# Mutations in an antibody Fv against a pyrophosphatase

The target was a pyrophosphatase from Gammaproteobacteria.

Target sequence (residues cited without a prefix): MNTNEFIEAIKIVVRDAAIEDSISLLESPPGRNPSKTTLDLTTFYNRQANDDKEMINKIIESAVDEAIFGLLCVLDGVRAIENEDDKGTLDLYFTKSKSVHLNKDRNLHDIYN

Starting Fv (heavy chain H: and light chain L:, each numbered sequentially): VH: EVQLQQSGPELVKPGASVKMSCKASGYTFTSRIMHWVKQKPGQGLEWIGYIYPDSGSTKYNEKFKGKATLTSDKSSSTAYMELSSLTSEDSAVYYCARGVYFSYWGQGTLVTVSA VL: DIVMTQSPATLSVTPGDRVSLSCRASQSVGGDLHWYRQKSHESPRLLIKYVNRLHSGIPSRFSGSGSGSDFTLSINSVEPEDVGVYYCQNSVDLLATFGSGTKLEIK

Backbone model:
């Protein structure tokens, strides 16, 4: 798995799933005892006209994208998680029969965008 | 509301090609993976492949390489599947389905291959 | 390639029965296992995602369990509307493989 394939997989497995799960919860919580907050959000969402639901869904997509982009920026070393001058490095490897250094070029966030 | 509207039934001759469509609405077409599934009459579901419209990237079940070609048109929010060199074995209903898990399905396109 | 084996092929039950449908993978699929029901002349409908997460609008009489390569769909009290063919499906590596199906019938 190379860097571009990894980012595409993240978009599909992480991004798409998070957006779909968030919208699914808003449409109808599962058969468990949902929290009051979940019920309030579901009631609010289901009162909206279809055009307004589509706008809410786009807001969800944007929030998910911002979170994933931020994480990728951290992995690339372009967003700090330490307040010291001598900072550690983060290296991400995909290891199978061979090892691939996924963030070698520090461009995960650029490929995602 | 998410909808996947597939093109109508096709009656085609052996050896021909057919191209069917799946028009998406109610979501951002480019941000979701689209799968295609075959079901012969009275039989189970068989995965054909997917397209990711954002990149145009595709993956195919090995059985369908050379048989099926998946494309999409971002401007019309439409995914396409073309089946080539049709035989009676290609007579089936073909579904499009969206997502990593298939939470939305089209209504199916019936393809009948008859001499 | 991963082979998904479902059993039994057909299950005939009385309304109110508790039933369990088996799905076995030829190799581990982890938690990437989903369940569908297809009623006659309809598109499949997602019931359960990621082994045990009910999909939106699915009644709580449905549940899923298992891990790795051995999975079960349970219906606590079967209703007449539950007639159809049930499929398991893995999504390992974004490839999809469906099981052979279990037909559920009402006596």
């Amino acid at each position: 798995m190379n860097t571009n394939e990894f980012i595409e997989a993240i978009k599909i497995v992480v991004r798409d799933a998070a957006i779909e799960d968030s919208i699914s919860l808003l449409e109808s919580p599962p058969g468990r005892n949902p929290s009051k907050t979940t019920l309030d959000l579901t009631t609010f969402y289901n009162r909206q006209a279809n055009d307004d639901k589509e706008m809410i869904n786009k807001i969800i997509e944007s929030a998910v994208d911002e979170a994933i982009f931020g994480l990728l920026c951290v992995l690339d070393g372009v967003r700090a998680i330490e307040n010291e001058d001598d900072k550690g490095t983060l290296d991400l490897y995909f290891t199978k029969s061979k090892s691939v250094h996924l963030n070698k070029d520090r461009n995960l966030h650029d490929i995602y965008n | 509301e998410v909808q996947l509207q597939q093109s109508g039934p096709e009656l085609v001759k052996p050896g021909a090609s057919v191209k069917m469509s799946c028009k998406a609405s109610g979501y951002t077409f480019t941000s979701r993976i689209m799968h295609w599934v075959k079901q012969k009459p009275g039989q189970g579901l068989e995965w054909i492949g997917y397209i990711y419209p954002d990149s145009g990237s595709t993956k195919y079940n090995e059985k369908f390489k050379g048989k099926a070609t998946l494309t999409s048109d971002k401007s019309s929010s439409t995914a396409y599947m073309e089946l080539s060199s049709l035989t009676s074995e290609d007579s089936a209903v073909y579904y499009c389905a969206r997502g990593v898990y298939f939470s939305y399905w089209g209504q199916g396109t019936l393809v009948t291959v008859s001499a | 390639d991963i082979v998904m084996t479902q059993s039994p092929a057909t299950l005939s039950v009385t309304p109110g029965d508790r039933v369990s449908l088996s799905c076995r993978a030829s190799q581990s699929v982890g938690g990437d296992l989903h369940w569908y029901r297809q009623k006659s002349h309809e598109s499949p409908r997602l019931l359960i995602k990621y082994v045990n997460r009910l999909h939106s609008g699915i009644p709580s009489r449905f549940s899923g369990s298992g891990s790795g390569s051995d999975f079960t769909l349970s219906i606590n009290s079967v209703e007449p509307e539950d007639v159809g063919v049930y499929y398991c499906q893995n999504s390992v590596d974004l490839l999809a493989t469906f099981g052979s199906g279990t037909k559920l019938e009402i006596k």

All structures and binding effects described here were model predictions, and experiments might show something different.

## Trial 1: H:Y101H and L:S56L

These mutations left predicted affinity about the same, and the starting Fv remained the parent sequence. In CDR-H3, H:His101 kept the tyrosine's hydrogen bond to Asp21 but not its packing against Glu20. In CDR-L2, L:Leu56 traded the serine's contact with Ser24 for contacts with Glu27 and Ser28. Gains and losses may have cancelled.

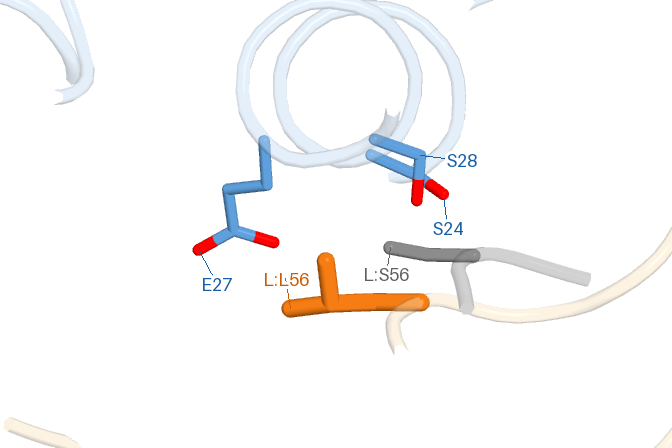
L:S56L near Ser24, Glu27 and Ser28, with the old side chain gray, the new one orange and target residues blue. These views use one predicted model apiece and draw its polar contacts as dashes; the text follows the consensus of the predictions, so the two can differ.

## Trial 2: H:S31R and H:Y52N

This pair was predicted to bind far worse and was discarded. H:Ser31 in CDR-H1 had only grazed Arg15 and Asp16, whereas H:Tyr52 in CDR-H2 had packed against Glu8 and Ile12. No reliable complex emerged, so the contacts could not show which mutation was responsible.

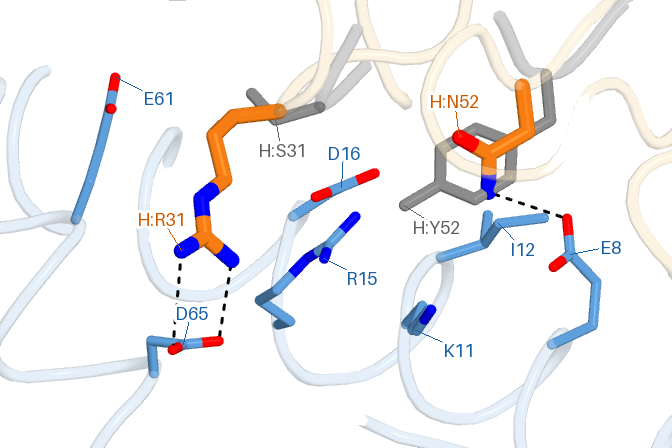
H:S31R and H:Y52N with target residues including Glu8, Ile12, Arg15 and Asp16.

## Trial 3: H:S55N

Predicted affinity hardly changed with H:S55N, and the parent sequence stood. The CDR-H2 serine had hydrogen-bonded to Glu8, which the asparagine only brushed. That bond appeared dispensable, although new packing of H:Tyr50 against Ile12 may have compensated.

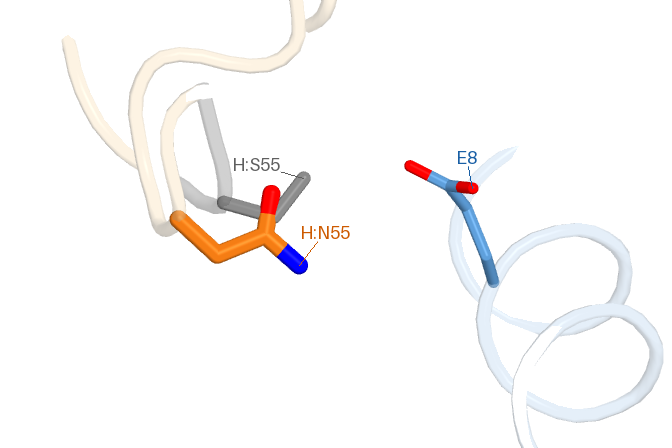
H:S55N beside Glu8.

## Trial 4: H:R32G, H:Y52S and L:R53T

The triple mutant was predicted to bind about as well as the parent sequence and was not adopted. H:Gly32 gave up salt bridges to Asp16 and Glu61, H:Ser52 lost the ring's packing, and L:Thr53 exchanged a salt bridge to Asp21 for contact with Pro30. The Fv shifted, and H:Asp54 paired with Arg15. This rearrangement may have offset the losses.

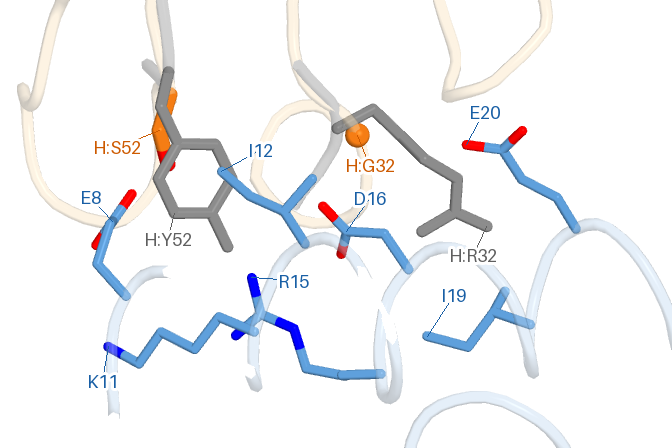
H:R32G and H:Y52S with target residues including Glu8, Ile12, Asp16 and Ile19.

## Trial 5: H:I33G, H:S103I and L:L94H

Together these mutations were expected to reduce affinity sharply, and none was kept. H:Ile33 had packed against Ile12, L:Leu94 in CDR-L3 against Ile12 and Val13, and H:Ser103 had hydrogen-bonded to Glu20. The mutant could not be placed reliably. Disturbing both a hydrophobic patch and a polar contact plausibly cost too much.

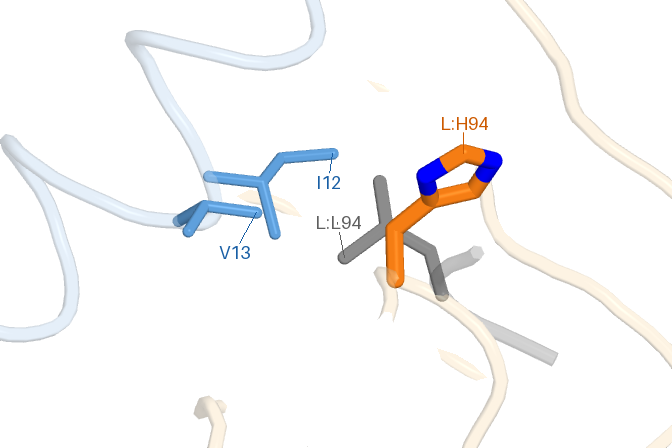
L:L94H beside Ile12 and Val13.

## Trial 6: H:S31K and L:H55Y

This variant was predicted to bind better and became the parent sequence. H:Lys31 reached much farther than serine, lying against Arg15 and forming a salt bridge with Asp65. L:His55 had scarcely met Ser24, whereas L:Tyr55 hydrogen-bonded to Glu20. H:Arg32 also switched from Glu61 to Glu20, and H:Tyr52 gained a hydrogen bond to Arg15. Both mutations supplied partners for carboxylates, so either could have contributed.

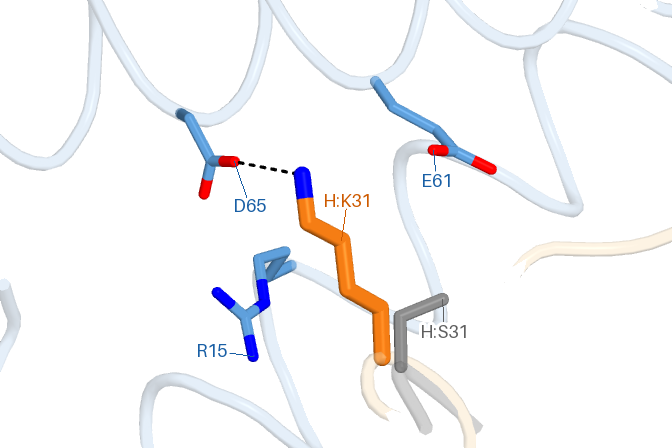
H:S31K near Arg15, Glu61 and Asp65.

## Trial 7: H:Y52W

A large drop in predicted affinity followed H:Y52W, which was rejected. The tyrosine had packed against Glu8, Lys11 and Ile12 while hydrogen-bonding to Arg15. Tryptophan gave no dependable binding geometry, perhaps because its bulkier ring, which lacks a hydroxyl, fitted this site poorly.

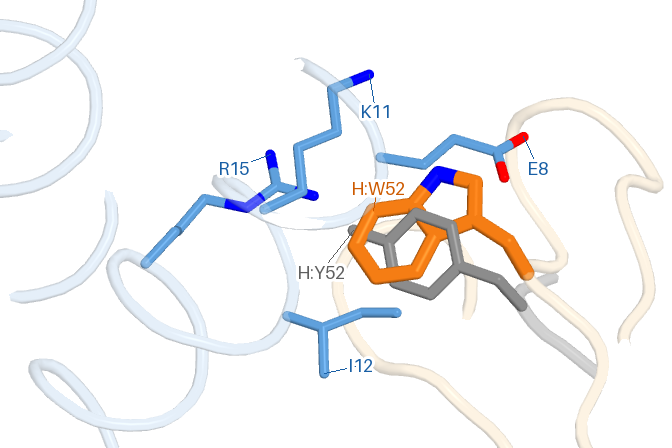
H:Y52W among Glu8, Lys11, Ile12 and Arg15.

## Trial 8: H:Y52E and H:S57Y

The Fv carrying this pair was predicted to bind much worse, leaving the parent sequence unchanged. Glutamate replaced the well-packed H:Tyr52, and a large ring replaced H:Ser57, which had sat at the edge of Glu8. Repulsion from Glu8 or crowding was possible, but without a reliable complex neither could be checked.

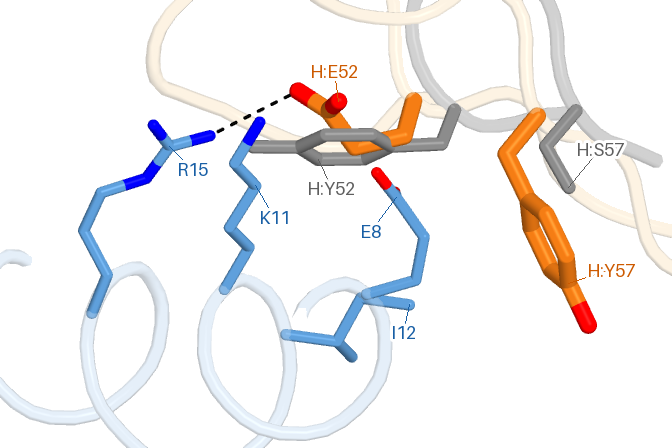
H:Y52E and H:S57Y near Glu8, Lys11, Ile12 and Arg15.

## Trial 9: H:Y52N

On its own, H:Y52N was expected to reduce affinity and was set aside. Asparagine packed against and hydrogen-bonded to Glu8, but lost the tyrosine's contacts with Lys11, Ile12 and Arg15. H:Arg32 also lost its salt bridge to Asp16. Tyrosine's reach apparently mattered in this orientation, although serine had been tolerated in the shifted complex of trial 4.

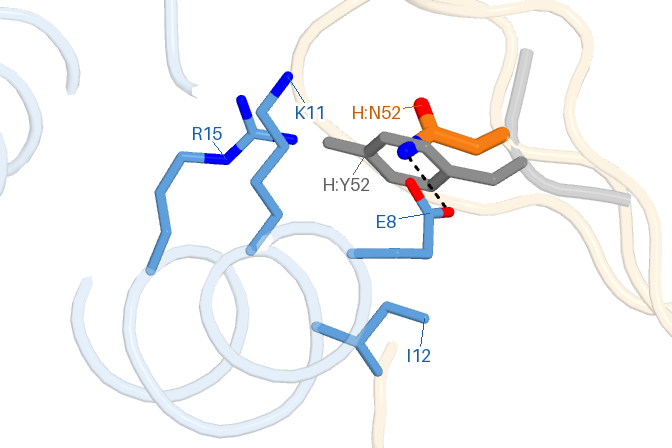
H:Y52N with Glu8, Lys11, Ile12 and Arg15.

## Trial 10: H:S57K and L:Y50W

The double mutant was predicted to bind worse and was dropped. H:Lys57 packed against Glu8 without forming a salt bridge, while H:Tyr52 lost its packing there. L:Trp50, like the tyrosine before it, only skimmed Ala17 and Asp21. The lysine may have displaced a useful contact, but its effect was not isolated.

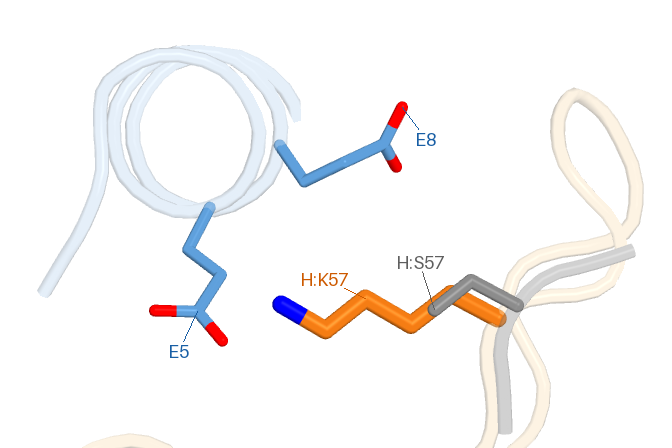
H:S57K near Glu5 and Glu8.

## Trial 11: L:L94I

L:L94I had little effect on predicted affinity and was not carried forward. Isoleucine packed against Ile12 and Val13 just as leucine had, suggesting that the patch accepted either branching pattern.

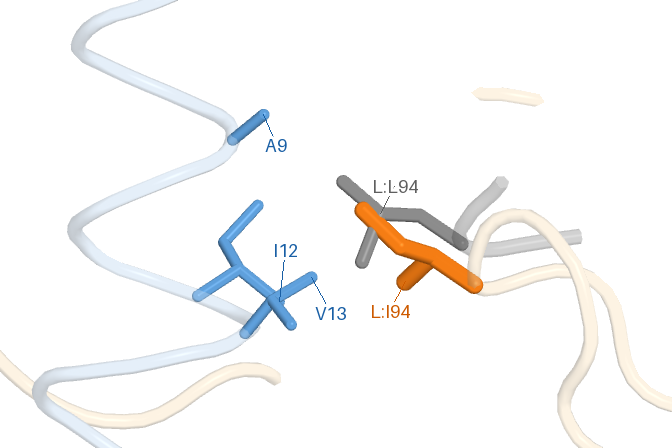
L:L94I beside Ala9, Ile12 and Val13.

## Trial 12: H:Y104R and L:S56A

These mutations were expected to enhance affinity, and both entered the parent sequence. In CDR-H3, H:Tyr104 had made only a glancing contact with Glu20, whereas H:Arg104 formed a salt bridge with Glu27. L:Ala56 packed against Ser24 and Ser28, which the serine had by then only grazed, and the L:Gly57 backbone hydrogen-bonded to Ser28. Charge pairing and a closer fit of CDR-L2 were both plausible contributors.

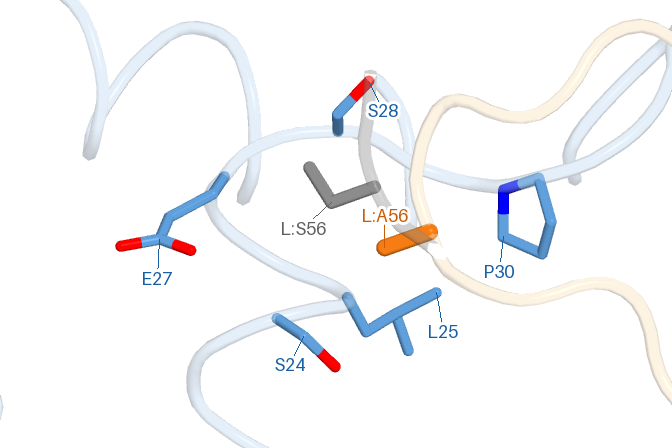
L:S56A near Ser24, Leu25, Glu27, Ser28 and Pro30.

## Trial 13: H:S55E and L:Y55W

With this pair the Fv was predicted to bind worse, so the parent sequence was retained. H:Glu55 gained a salt bridge to Lys11 but replaced the hydrogen bond to Glu8 with a close approach of like charges. L:Trp55 packed against Glu20 and Ser24 without the tyrosine's hydrogen bond, and H:Arg32 and H:Ile33 lost their bonds to Asp16. The new ion pair apparently could not repay these costs.

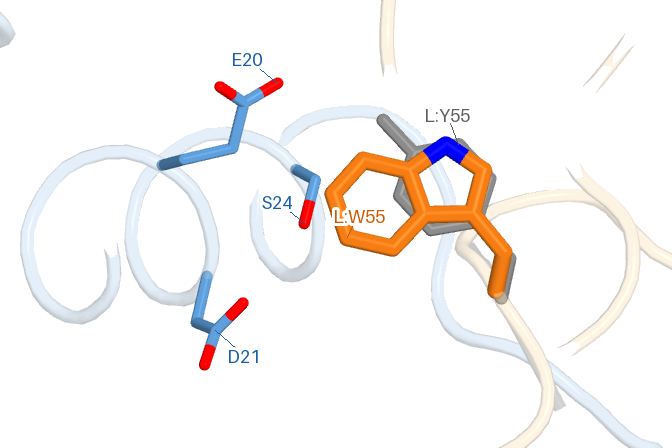
L:Y55W beside Glu20, Asp21 and Ser24.

## Trial 14: H:S55Y and H:V100N

This combination was expected to reduce affinity and was not kept. H:Tyr55 leaned on Lys11 instead of bonding to Glu8. In CDR-H3, H:Val100 had packed against Ile12 and Asp16, but the polar asparagine hardly engaged either. H:Tyr52, L:Tyr55 and L:Leu94 also lost some packing, suggesting a generally looser fit.

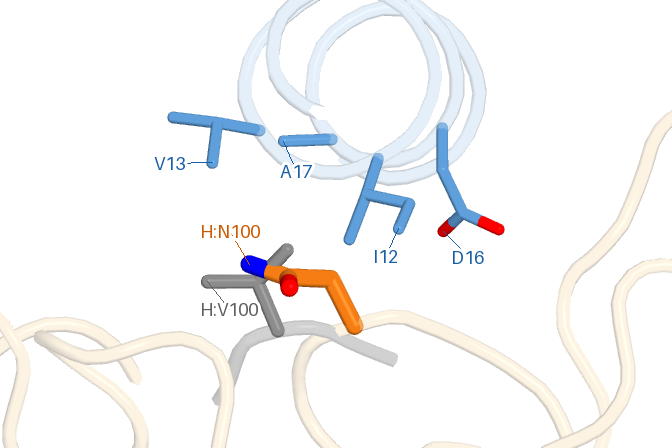
H:V100N near Ile12, Val13, Asp16 and Ala17.

## Trial 15: H:R32K and H:R98T

Predicted affinity stayed about level with these mutations, and the parent sequence remained. H:Lys32 preserved the salt bridges to Asp16 and Glu20, while H:Thr98 lost the arginine's bridge to Glu20. The backbones of H:Gly26 and H:Thr28 gained hydrogen bonds to Asn57 and Glu61, respectively. Since Glu20 had other partners, H:Arg98 may have been redundant.

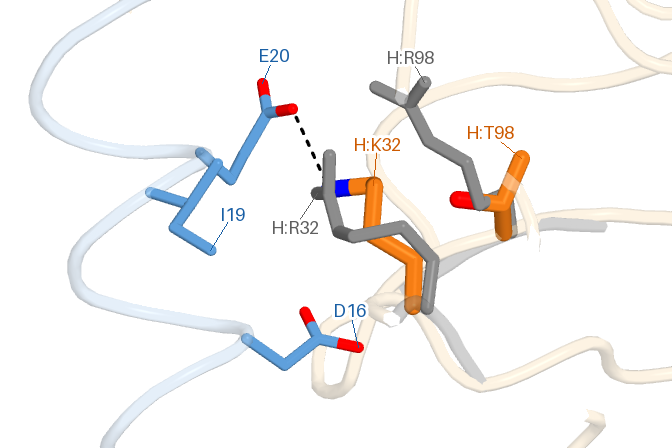
H:R32K and H:R98T near Asp16, Ile19 and Glu20.

## Trial 16: L:Y50H

L:Y50H was predicted to bind better and joined the parent sequence. Neither side chain at this CDR-L2 position made steady contact with the target. Elsewhere, H:Val100 left Ile12, packed against Ala17 and formed a backbone hydrogen bond to Asp16, while H:Tyr101 lost its bond to Asp21. These mixed changes did not clearly explain the gain.

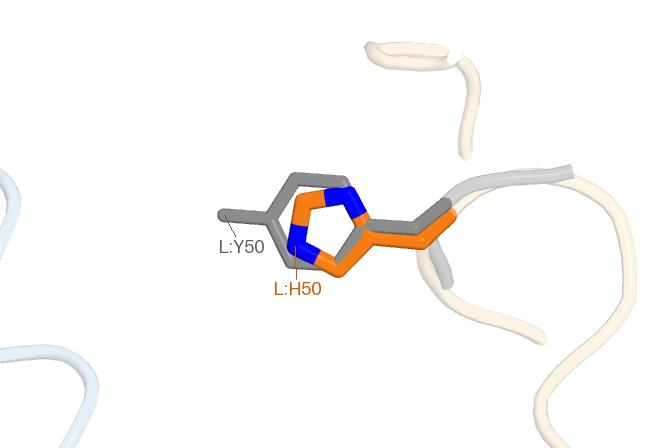
L:Y50H, with no target residue close enough to be drawn.

## Trial 17: H:S57H, H:R98L and L:L94R

The three mutations were expected to enhance affinity and were adopted. H:His57 kept the hydrogen bond that serine was then making to Glu8 and added packing. L:Arg94 retained contact with Ile12 and Val13 and extended to Ala9, presumably using its aliphatic stem. H:Leu98 gave up the salt bridge to Glu20, and the CDR-H1 backbone bonds of trial 15 reappeared, hinting that removing H:Arg98 allowed them. No single mutation could be credited.

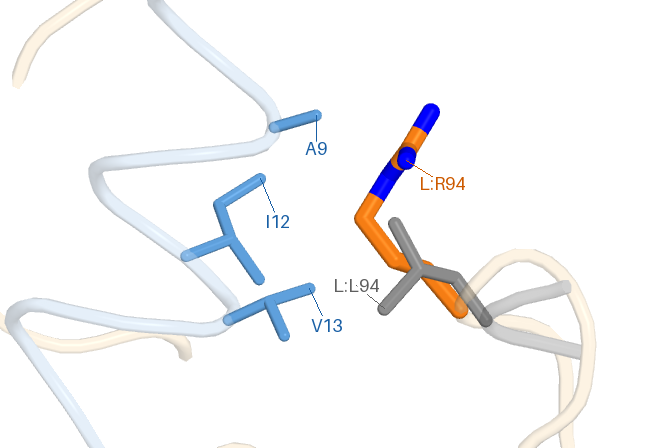
L:L94R beside Ala9, Ile12 and Val13.

## The final design

The best design came from trial 17 and was predicted to bind far better than the starting Fv, with a confidently modelled interface. It carried H:S31K, H:S57H, H:R98L, H:Y104R, L:Y50H, L:H55Y, L:S56A and L:L94R.

Final sequence: VH: EVQLQQSGPELVKPGASVKMSCKASGYTFTKRIMHWVKQKPGQGLEWIGYIYPDSGHTKYNEKFKGKATLTSDKSSSTAYMELSSLTSEDSAVYYCALGVYFSRWGQGTLVTVSA VL: DIVMTQSPATLSVTPGDRVSLSCRASQSVGGDLHWYRQKSHESPRLLIKHVNRLYAGIPSRFSGSGSGSDFTLSINSVEPEDVGVYYCQNSVDRLATFGSGTKLEIK

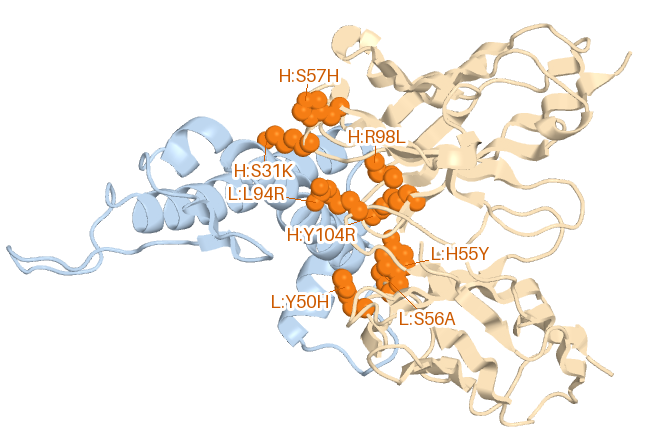
The final complex, with the target pale blue, the Fv pale orange and side chains that differ from the start as orange spheres.

## What the target wants from a binder

The predictions favored cations and hydrogen-bond donors facing a largely acidic helical surface. H:Lys31 paired with Asp65, H:Arg32 with Asp16 and Glu20, H:Arg104 with Glu20 and Glu27, and L:Lys49 with Asp21. H:Tyr101, H:Ser103 and L:Tyr55 added hydrogen bonds to Glu20 or Asp21, and H:Ser55 and H:His57 to Glu8, while H:Asp54 met Lys11. Positive charge was not always needed, since H:Arg98 could be replaced.

The patch of Ala9, Ile12 and Val13 favored aliphatic surface, supplied by H:Ile33 and by leucine, isoleucine or arginine at L:94. Tyrosine was the preferred residue at H:52, spanning Glu8, Ile12 and Arg15. Nonpolar valine at H:100 and a small alanine at L:56 accompanied close backbone contacts.

The predictions argued against tryptophan or asparagine at H:52. Less certainly, because these came in combinations, they disfavored acidic residues beside Glu8, large aromatic replacements at H:55, H:57, L:50 and L:55, and stripping away the packing around Ile12.